An isoleucine, the first of three in a row on a loop, lay in the middle of this site, with a helix bearing both charged and nonpolar side chains alongside. The target was a Nocardia protein of the nucleotidyl transferase AbiEii/AbiGii toxin family, possibly a single domain of it, and the binder was a helical miniprotein of 73 residues.

Target sequence: MNALNPSSFKASLRSRIQTRARQTRRPATALRREFFMQRFLARVFADPTSPWVVTGGGGLLVRLPGARSSQDLDLIRTDTDITGAIDELRSLSGARPDIDPFVFGIELAKQLTGAAAAGAELTVTIYLGATLIADFHTDLAVDKIIIGDIETLTPTPILDLDGFTALPPVRLIPIPSQVADKICAMTARYGDTRRPSSRWRDLADLCFIVDNFAFDAAETRTAVDIQRHRRTLELPTTLTSPGPEWAHAYPAMAKDTTLPTHLHNLDTALAFVGACLNPLLDGTRTHGRWNPQDHSWGPA

Starting binder: GDEEALMLFPYLFRYLARKYIKAVEENPEAKEETFRAFHKTVMQYSKTLLPKELFERVRDEIERMIMEARALV

Backbone model:
């Protein structure tokens, strides 16, 4: 792919994404967004000593390519304050012709209270020449407590393009911390009206985690306890439907994932995840290691 | 509140200390760098978990706990 003419390059990129969409039976818009997220990660992790950590759905999807589509790319930087973290992202962005022909920009959409409390909601912008060609949302956290072993993994490229650097290994939030985040996010109440969570994607992600990964009980309990404390959240001892909308919304979302069809049913998904996580929540499992192949807890 | 944070802190510290000891065992040549990372992480996570006033009151005890873990390696 030759970047001599931006219009020709954009047309070639569109054609390659459309071909990939047909091959994978995935929406072209999702693949295009994920491609640009990967080019951003190539900048964030260009240095193999990078201290950044990928979290959220995007982090899970590095482990399970194509399991579902992701709207956001979320990052953790624990070794600096929010201003320093944003400054670092900006210095990693911009024109990087050594990486690819795109120019990345970082726009602050919202900064939360105090550096220690903080996150930031950022918009990552992508230019080709003078033309804005894409953007996506990135949440940035600087105050995350990470439990578990950070895993390093090379993402599966959406496209292989001549003249683009290969994707580097990225650092992923550990499974115990991911489980804790998702349990708390799906259980929390939101907004002025304290509405039930609409994060039915987090239940699908917990199904993927429980079905695919081993992880430690004690670590996960610690991560859950820290996360619920920081959110001032009371957790149930058994995972149940967070609200009436879930009976419709979860199956509707799950049909666009690679989950087995029986896990598209809300009650079946809750029971499936609950076999793993309910013993951690009710305190009857304090130690052990989850075996996804046996769908059971075993020795540590 | 403050009581729950104090209940959680020993679990967090024990977890971090075990990882530190293991990391030194796996790469003794980086022992001093690994300690600096451990100390920084403990202090940062303690500030995140504990309310500011409580952290300041127990800072010296946390430092003592860090040095006790260092003595095990």

Nothing here was measured: the structures were models, and every effect on binding was a computed judgment of the modelled interface.

That isoleucine was I145, in the target loop running from V142 to D149. The neighbouring helix supplied the residues from E219 to R230, and another loop added T78 and D79. At the start, the binder's first helix ran across the site with E4, L8, L12, Y15 and K19, while its second presented K40, Q44, Y45 and T48. Each variant made a single swap in the incumbent, the best design up to that point, and was compared with it.

Q44->R, on the binder's second helix, was predicted to be harmless, though no improvement. The glutamine had hydrogen-bonded to the backbone of target T78. The arginine rested against T78 and D79 instead, while binder K40 lost its salt bridge to D79. The contacts at this edge seemed to rearrange without net gain, and Q44 stayed.

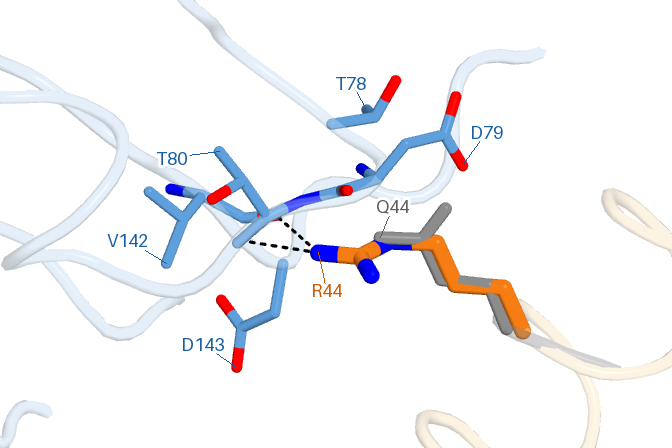
The Q44->R swap near target T78, D79, T80, V142 and D143, with the old side chain in gray, the new one in orange and target residues in blue. Each close-up shows one of several predicted models, with close polar atoms joined by dashes; the discussion ignores those that don't recur across predictions.

Y45->K, one position along, was predicted to be very harmful. The tyrosine had lain against target I145 and made a hydrogen bond to the backbone of I146. With lysine, the complex could not be modelled reliably, so no new contacts could be read. A flexible, charged side chain was presumably a poor substitute for a broad ring over a nonpolar patch.

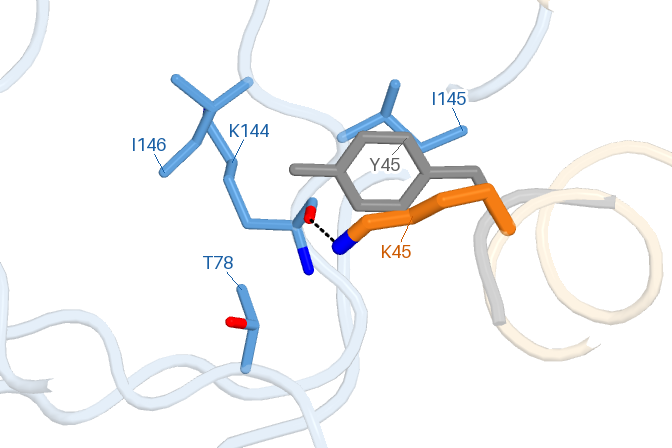
The Y45->K swap with target T78, K144, I145 and I146.

For K19->S, on the first helix, the prediction was harmful. The lysine had reached the far end of the target loop, forming a salt bridge with D149 and a hydrogen bond to the backbone of G148. Serine held no lasting contact, and binder Q44 also lost its bond to T78. Serine was probably too short to span the gap, and it had no charge to offer the aspartate.

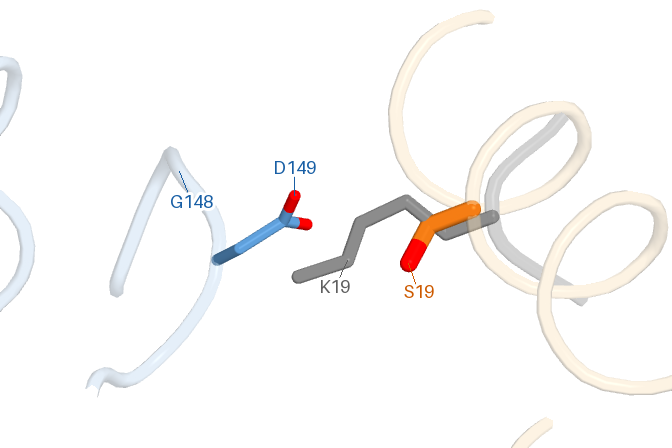
The K19->S swap with target G148 and D149.

T48->I, on the second helix, was predicted to be helpful. Threonine had sat against target D143, I145 and R230, and isoleucine kept the same neighbours, although the bond from binder Q44 to T78 disappeared. The list of partners therefore did not explain the gain. Plausibly, a larger branched side chain with no hydroxyl fitted better against I145 and the carbon portions of the charged residues. This variant became the incumbent, and I48 was carried forward.

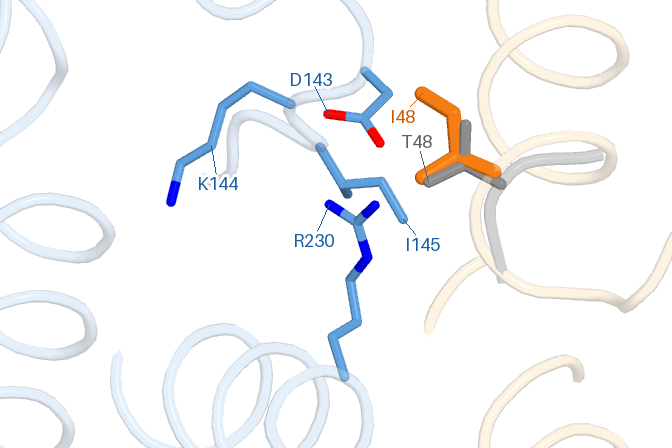
The T48->I swap with target D143, K144, I145 and R230.

Next door, L49->Y came out as strongly harmful in the prediction. The leucine had only grazed target I145 and H229. Tyrosine pressed against I145, I226, H229 and R230 and hydrogen-bonded to H229, while binder L8 lost its contact with D225. The ring may have wedged into a space too small for it and disturbed the seating of the first helix. A richer set of contacts did not make a better design, and L49 stayed.

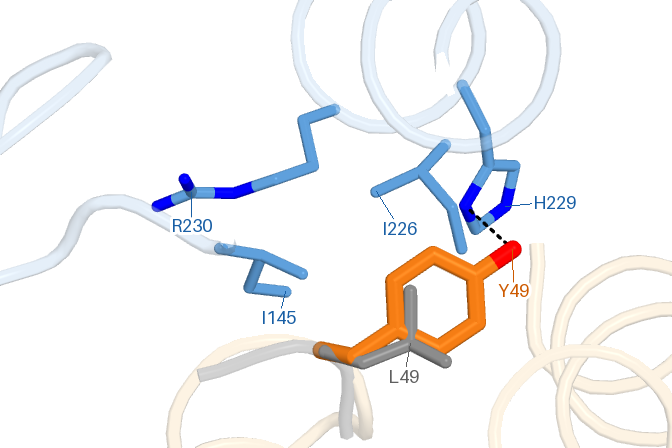
The L49->Y swap with target I145, I226, H229 and R230.

A69->V, on the binder's third helix, was predicted to be harmless and brought no benefit. Neither alanine nor valine engaged the target, so the added bulk had nothing there to cover. The incumbent stood.

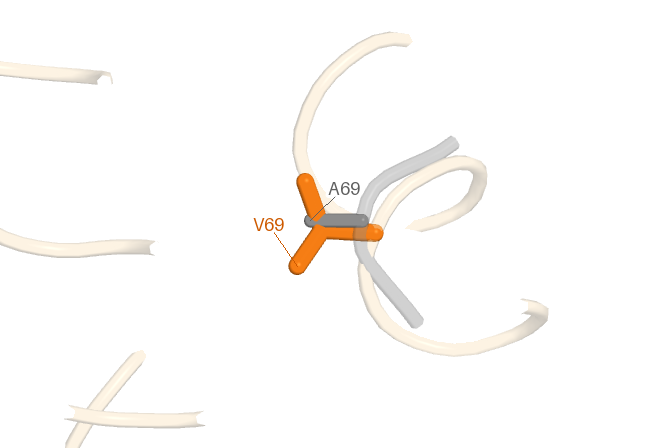
The A69->V swap, with no target residue near enough to be drawn.

At the binder's N-terminus, G1->I left predicted binding about where it was. Glycine had brushed target H229, whereas isoleucine made no regular contact. Binder Q44, which in the incumbent leaned on target D79, lost that contact too. Neither loss appeared to matter much, and the swap was set aside.

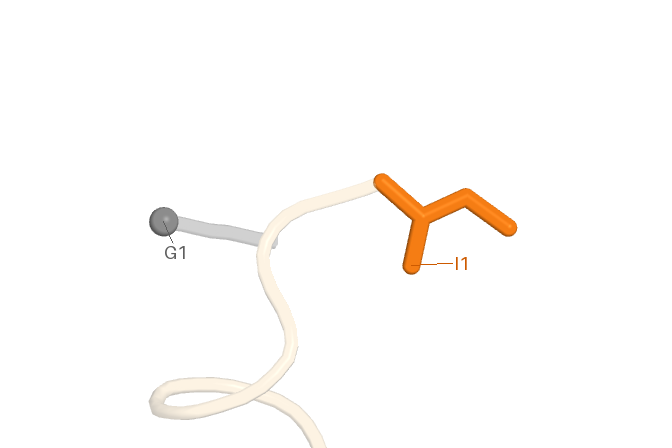
The G1->I swap, with the old binder laid onto the new pose and no target residue near enough to be drawn.

T34->L was predicted to be harmless as well. Although this position lay on the second helix, which did meet the target, it was outside the interface with either side chain. The polar-to-nonpolar change that had helped at position 48 found no partner here, and it was not kept.

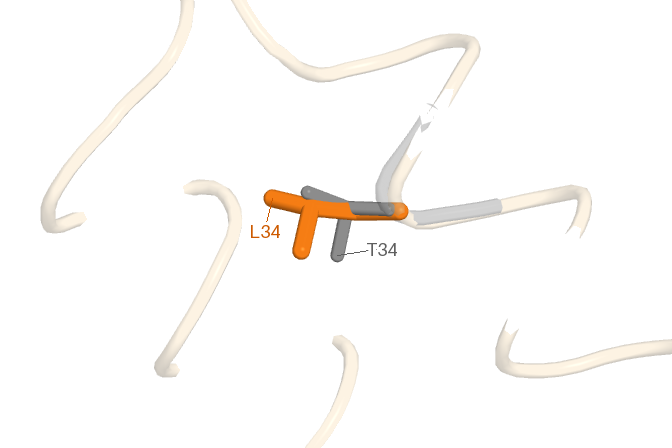
The T34->L swap, with no target residue near enough to be drawn.

The models rated L12->V, on the first helix, as harmful. Leucine had bridged target I145 and I226, joining the loop and the helix in one nonpolar cluster. Valine, a carbon shorter, reached only I226, and binder Q44 lost its contact and hydrogen bond with D79. Since both side chains were hydrophobic, the likely problem was reach, with I145 left less well covered.

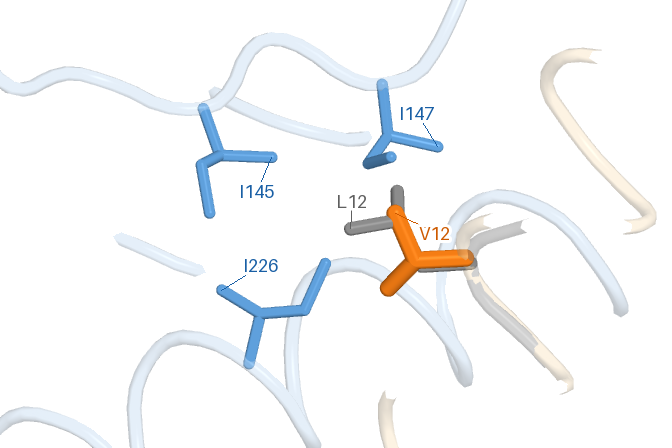
The L12->V swap with target I145, I147 and I226.

Y15->M, a turn further along, was predicted to be harmless. The tyrosine had rested on target I147 and E219 and hydrogen-bonded to the backbone of G148. Methionine gave up the loop and settled against A218, E219 and T222 on the target helix, while binder L8 gained a contact with I226. The new packing may have offset what was lost, but with no clear advantage Y15 remained.

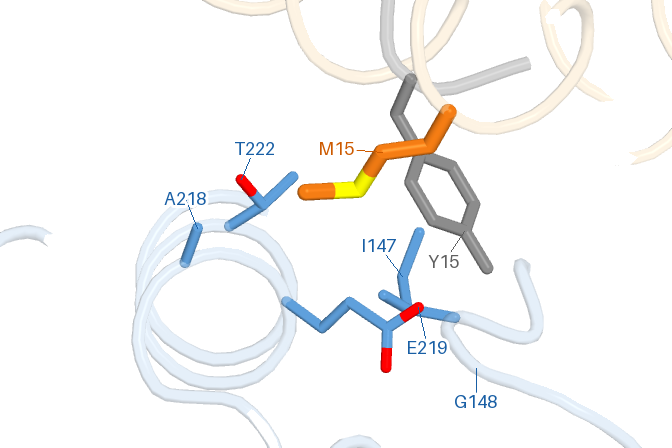
The Y15->M swap with target I147, G148, A218, E219 and T222.

G1->N made no appreciable difference to the prediction. Like glycine, asparagine only skimmed target H229. Together with the isoleucine variant, this suggested that the tip of the chain contributed little, whether polar or nonpolar. The glycine was left in place.

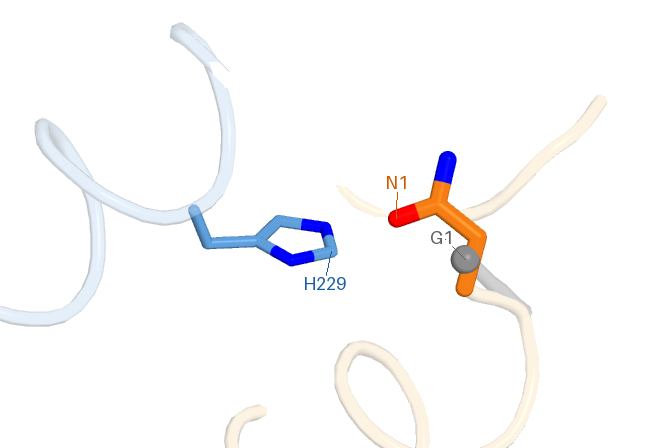
The G1->N swap with target H229.

Y45->G was predicted to do severe harm. Without the side chain, the hydrogen bond to the backbone of target I146 was gone and only a glancing contact with I145 remained. Binder Q44 also came away from D79. Glycine may have loosened the helix, but the lysine variant had fared very poorly too, so the simplest shared explanation was the loss of tyrosine's ring and hydrogen bond. Neither variant separated those two roles.

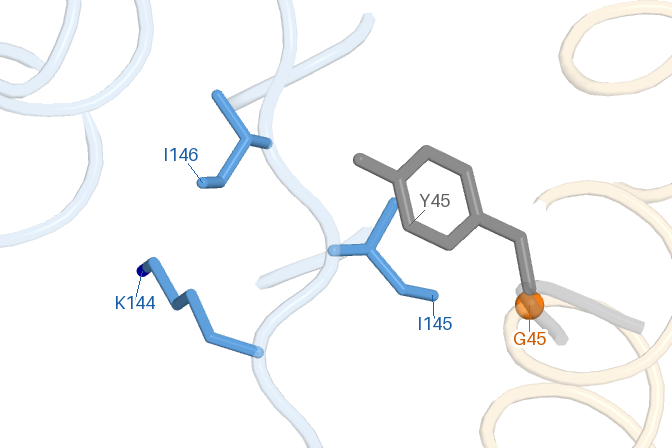
The Y45->G swap with target K144, I145 and I146.

On the first helix, L8->Q was predicted to be very harmful. The leucine had lain against target D225 and H229, and the glutamine variant gave no trustworthy model of the complex. Those partners were polar, but the leucine probably covered their carbon-rich surfaces at the edge of the nonpolar cluster. An amide there might have been shielded from water without finding hydrogen bonds in return.

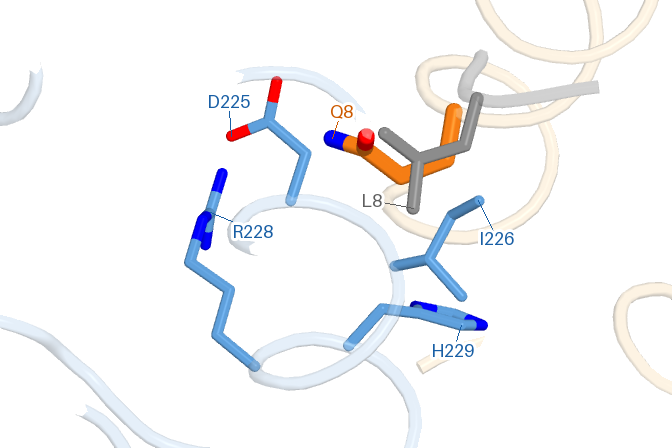
The L8->Q swap with target D225, I226, R228 and H229.

Y11->R, on the same helix, was a helpful swap by prediction. The tyrosine had made no consistent contact with the target. Arginine lay along target D225, formed a salt bridge with it and hydrogen-bonded to T222. It also came close to the like charge of R221, and binder Q44 lost its hydrogen bond to D79, but the new pairing apparently outweighed both. This variant became the incumbent, carrying R11 together with I48.

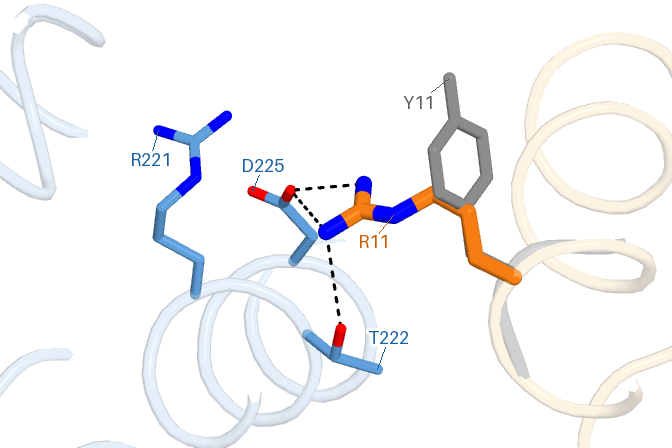
The Y11->R swap with target R221, T222 and D225.

L8->I was predicted to be harmless, with nothing gained. Isoleucine kept leucine's contacts with target D225 and H229, although binder R11 lost its hydrogen bond to T222. Set beside the glutamine variant, this suggested that position 8 needed nonpolar character more than an exact shape. L8 was retained.

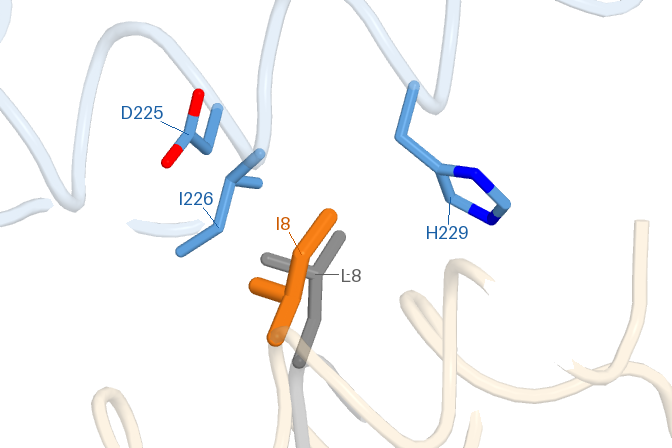
The L8->I swap with target D225, I226 and H229.

With K40->L, on the second helix, predicted binding held roughly level. Lysine had both touched target D79 and formed a salt bridge with it, while leucine kept only the touch. This salt bridge, which had also gone missing without penalty in the Q44->R variant, seemed to be worth little, perhaps because it lay at the rim where water competes. The incumbent kept K40.

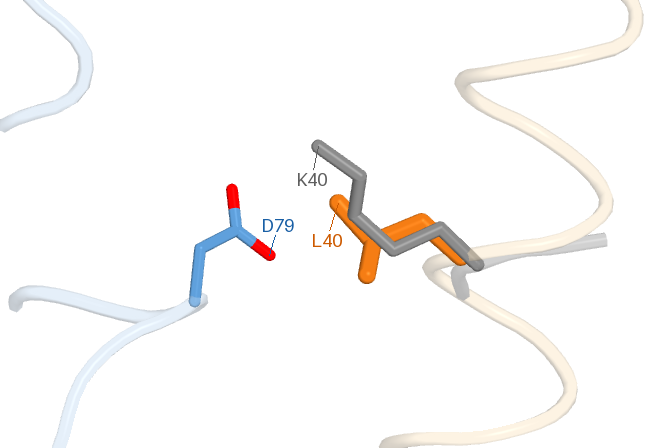
The K40->L swap with target D79.

The best design overall was the starting binder with T48->I and Y11->R. It was predicted to bind far better than the start, and its interface was modelled with confidence.

Final binder: GDEEALMLFPRLFRYLARKYIKAVEENPEAKEETFRAFHKTVMQYSKILLPKELFERVRDEIERMIMEARALV

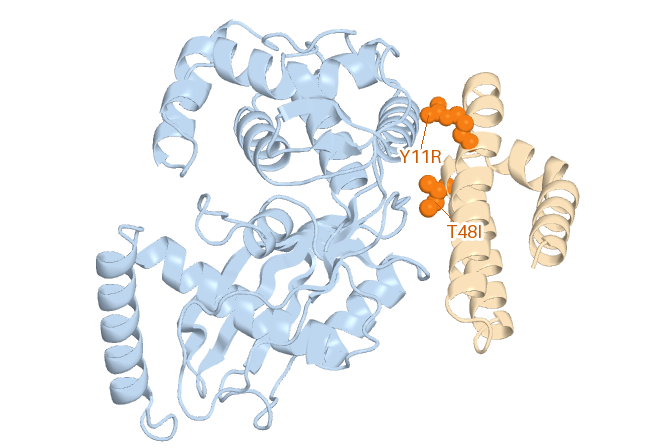
The whole final complex, with the target in pale blue, the binder in pale orange and the side chains changed from the start, R11 and I48, as orange spheres.

Taken together, the predictions favored a binder that covered target I145 closely from several sides. That meant tyrosine at binder position 45, also bonding to the backbone of I146, a leucine at 12 long enough to span I145 and I226, and isoleucine over threonine at 48. Position 8 called for an aliphatic side chain, leucine or isoleucine, against target D225 and H229. Around this core, the models favored long, positively charged side chains, with arginine at 11 for target D225 and lysine at 19 for D149 and the G148 backbone. Binder E4 paired with target R228 and H229 in both the starting and final designs, but its contribution was never tested.

Position 15 accepted tyrosine or methionine, and the swaps tried at 40 and 44, facing target T78 and D79, changed little, as did those at 1, 34 and 69. What the predictions argued against was shortening the side chains at 12 or 19, putting a polar one such as glutamine at 8, giving up the tyrosine at 45, or crowding position 49 with a large ring.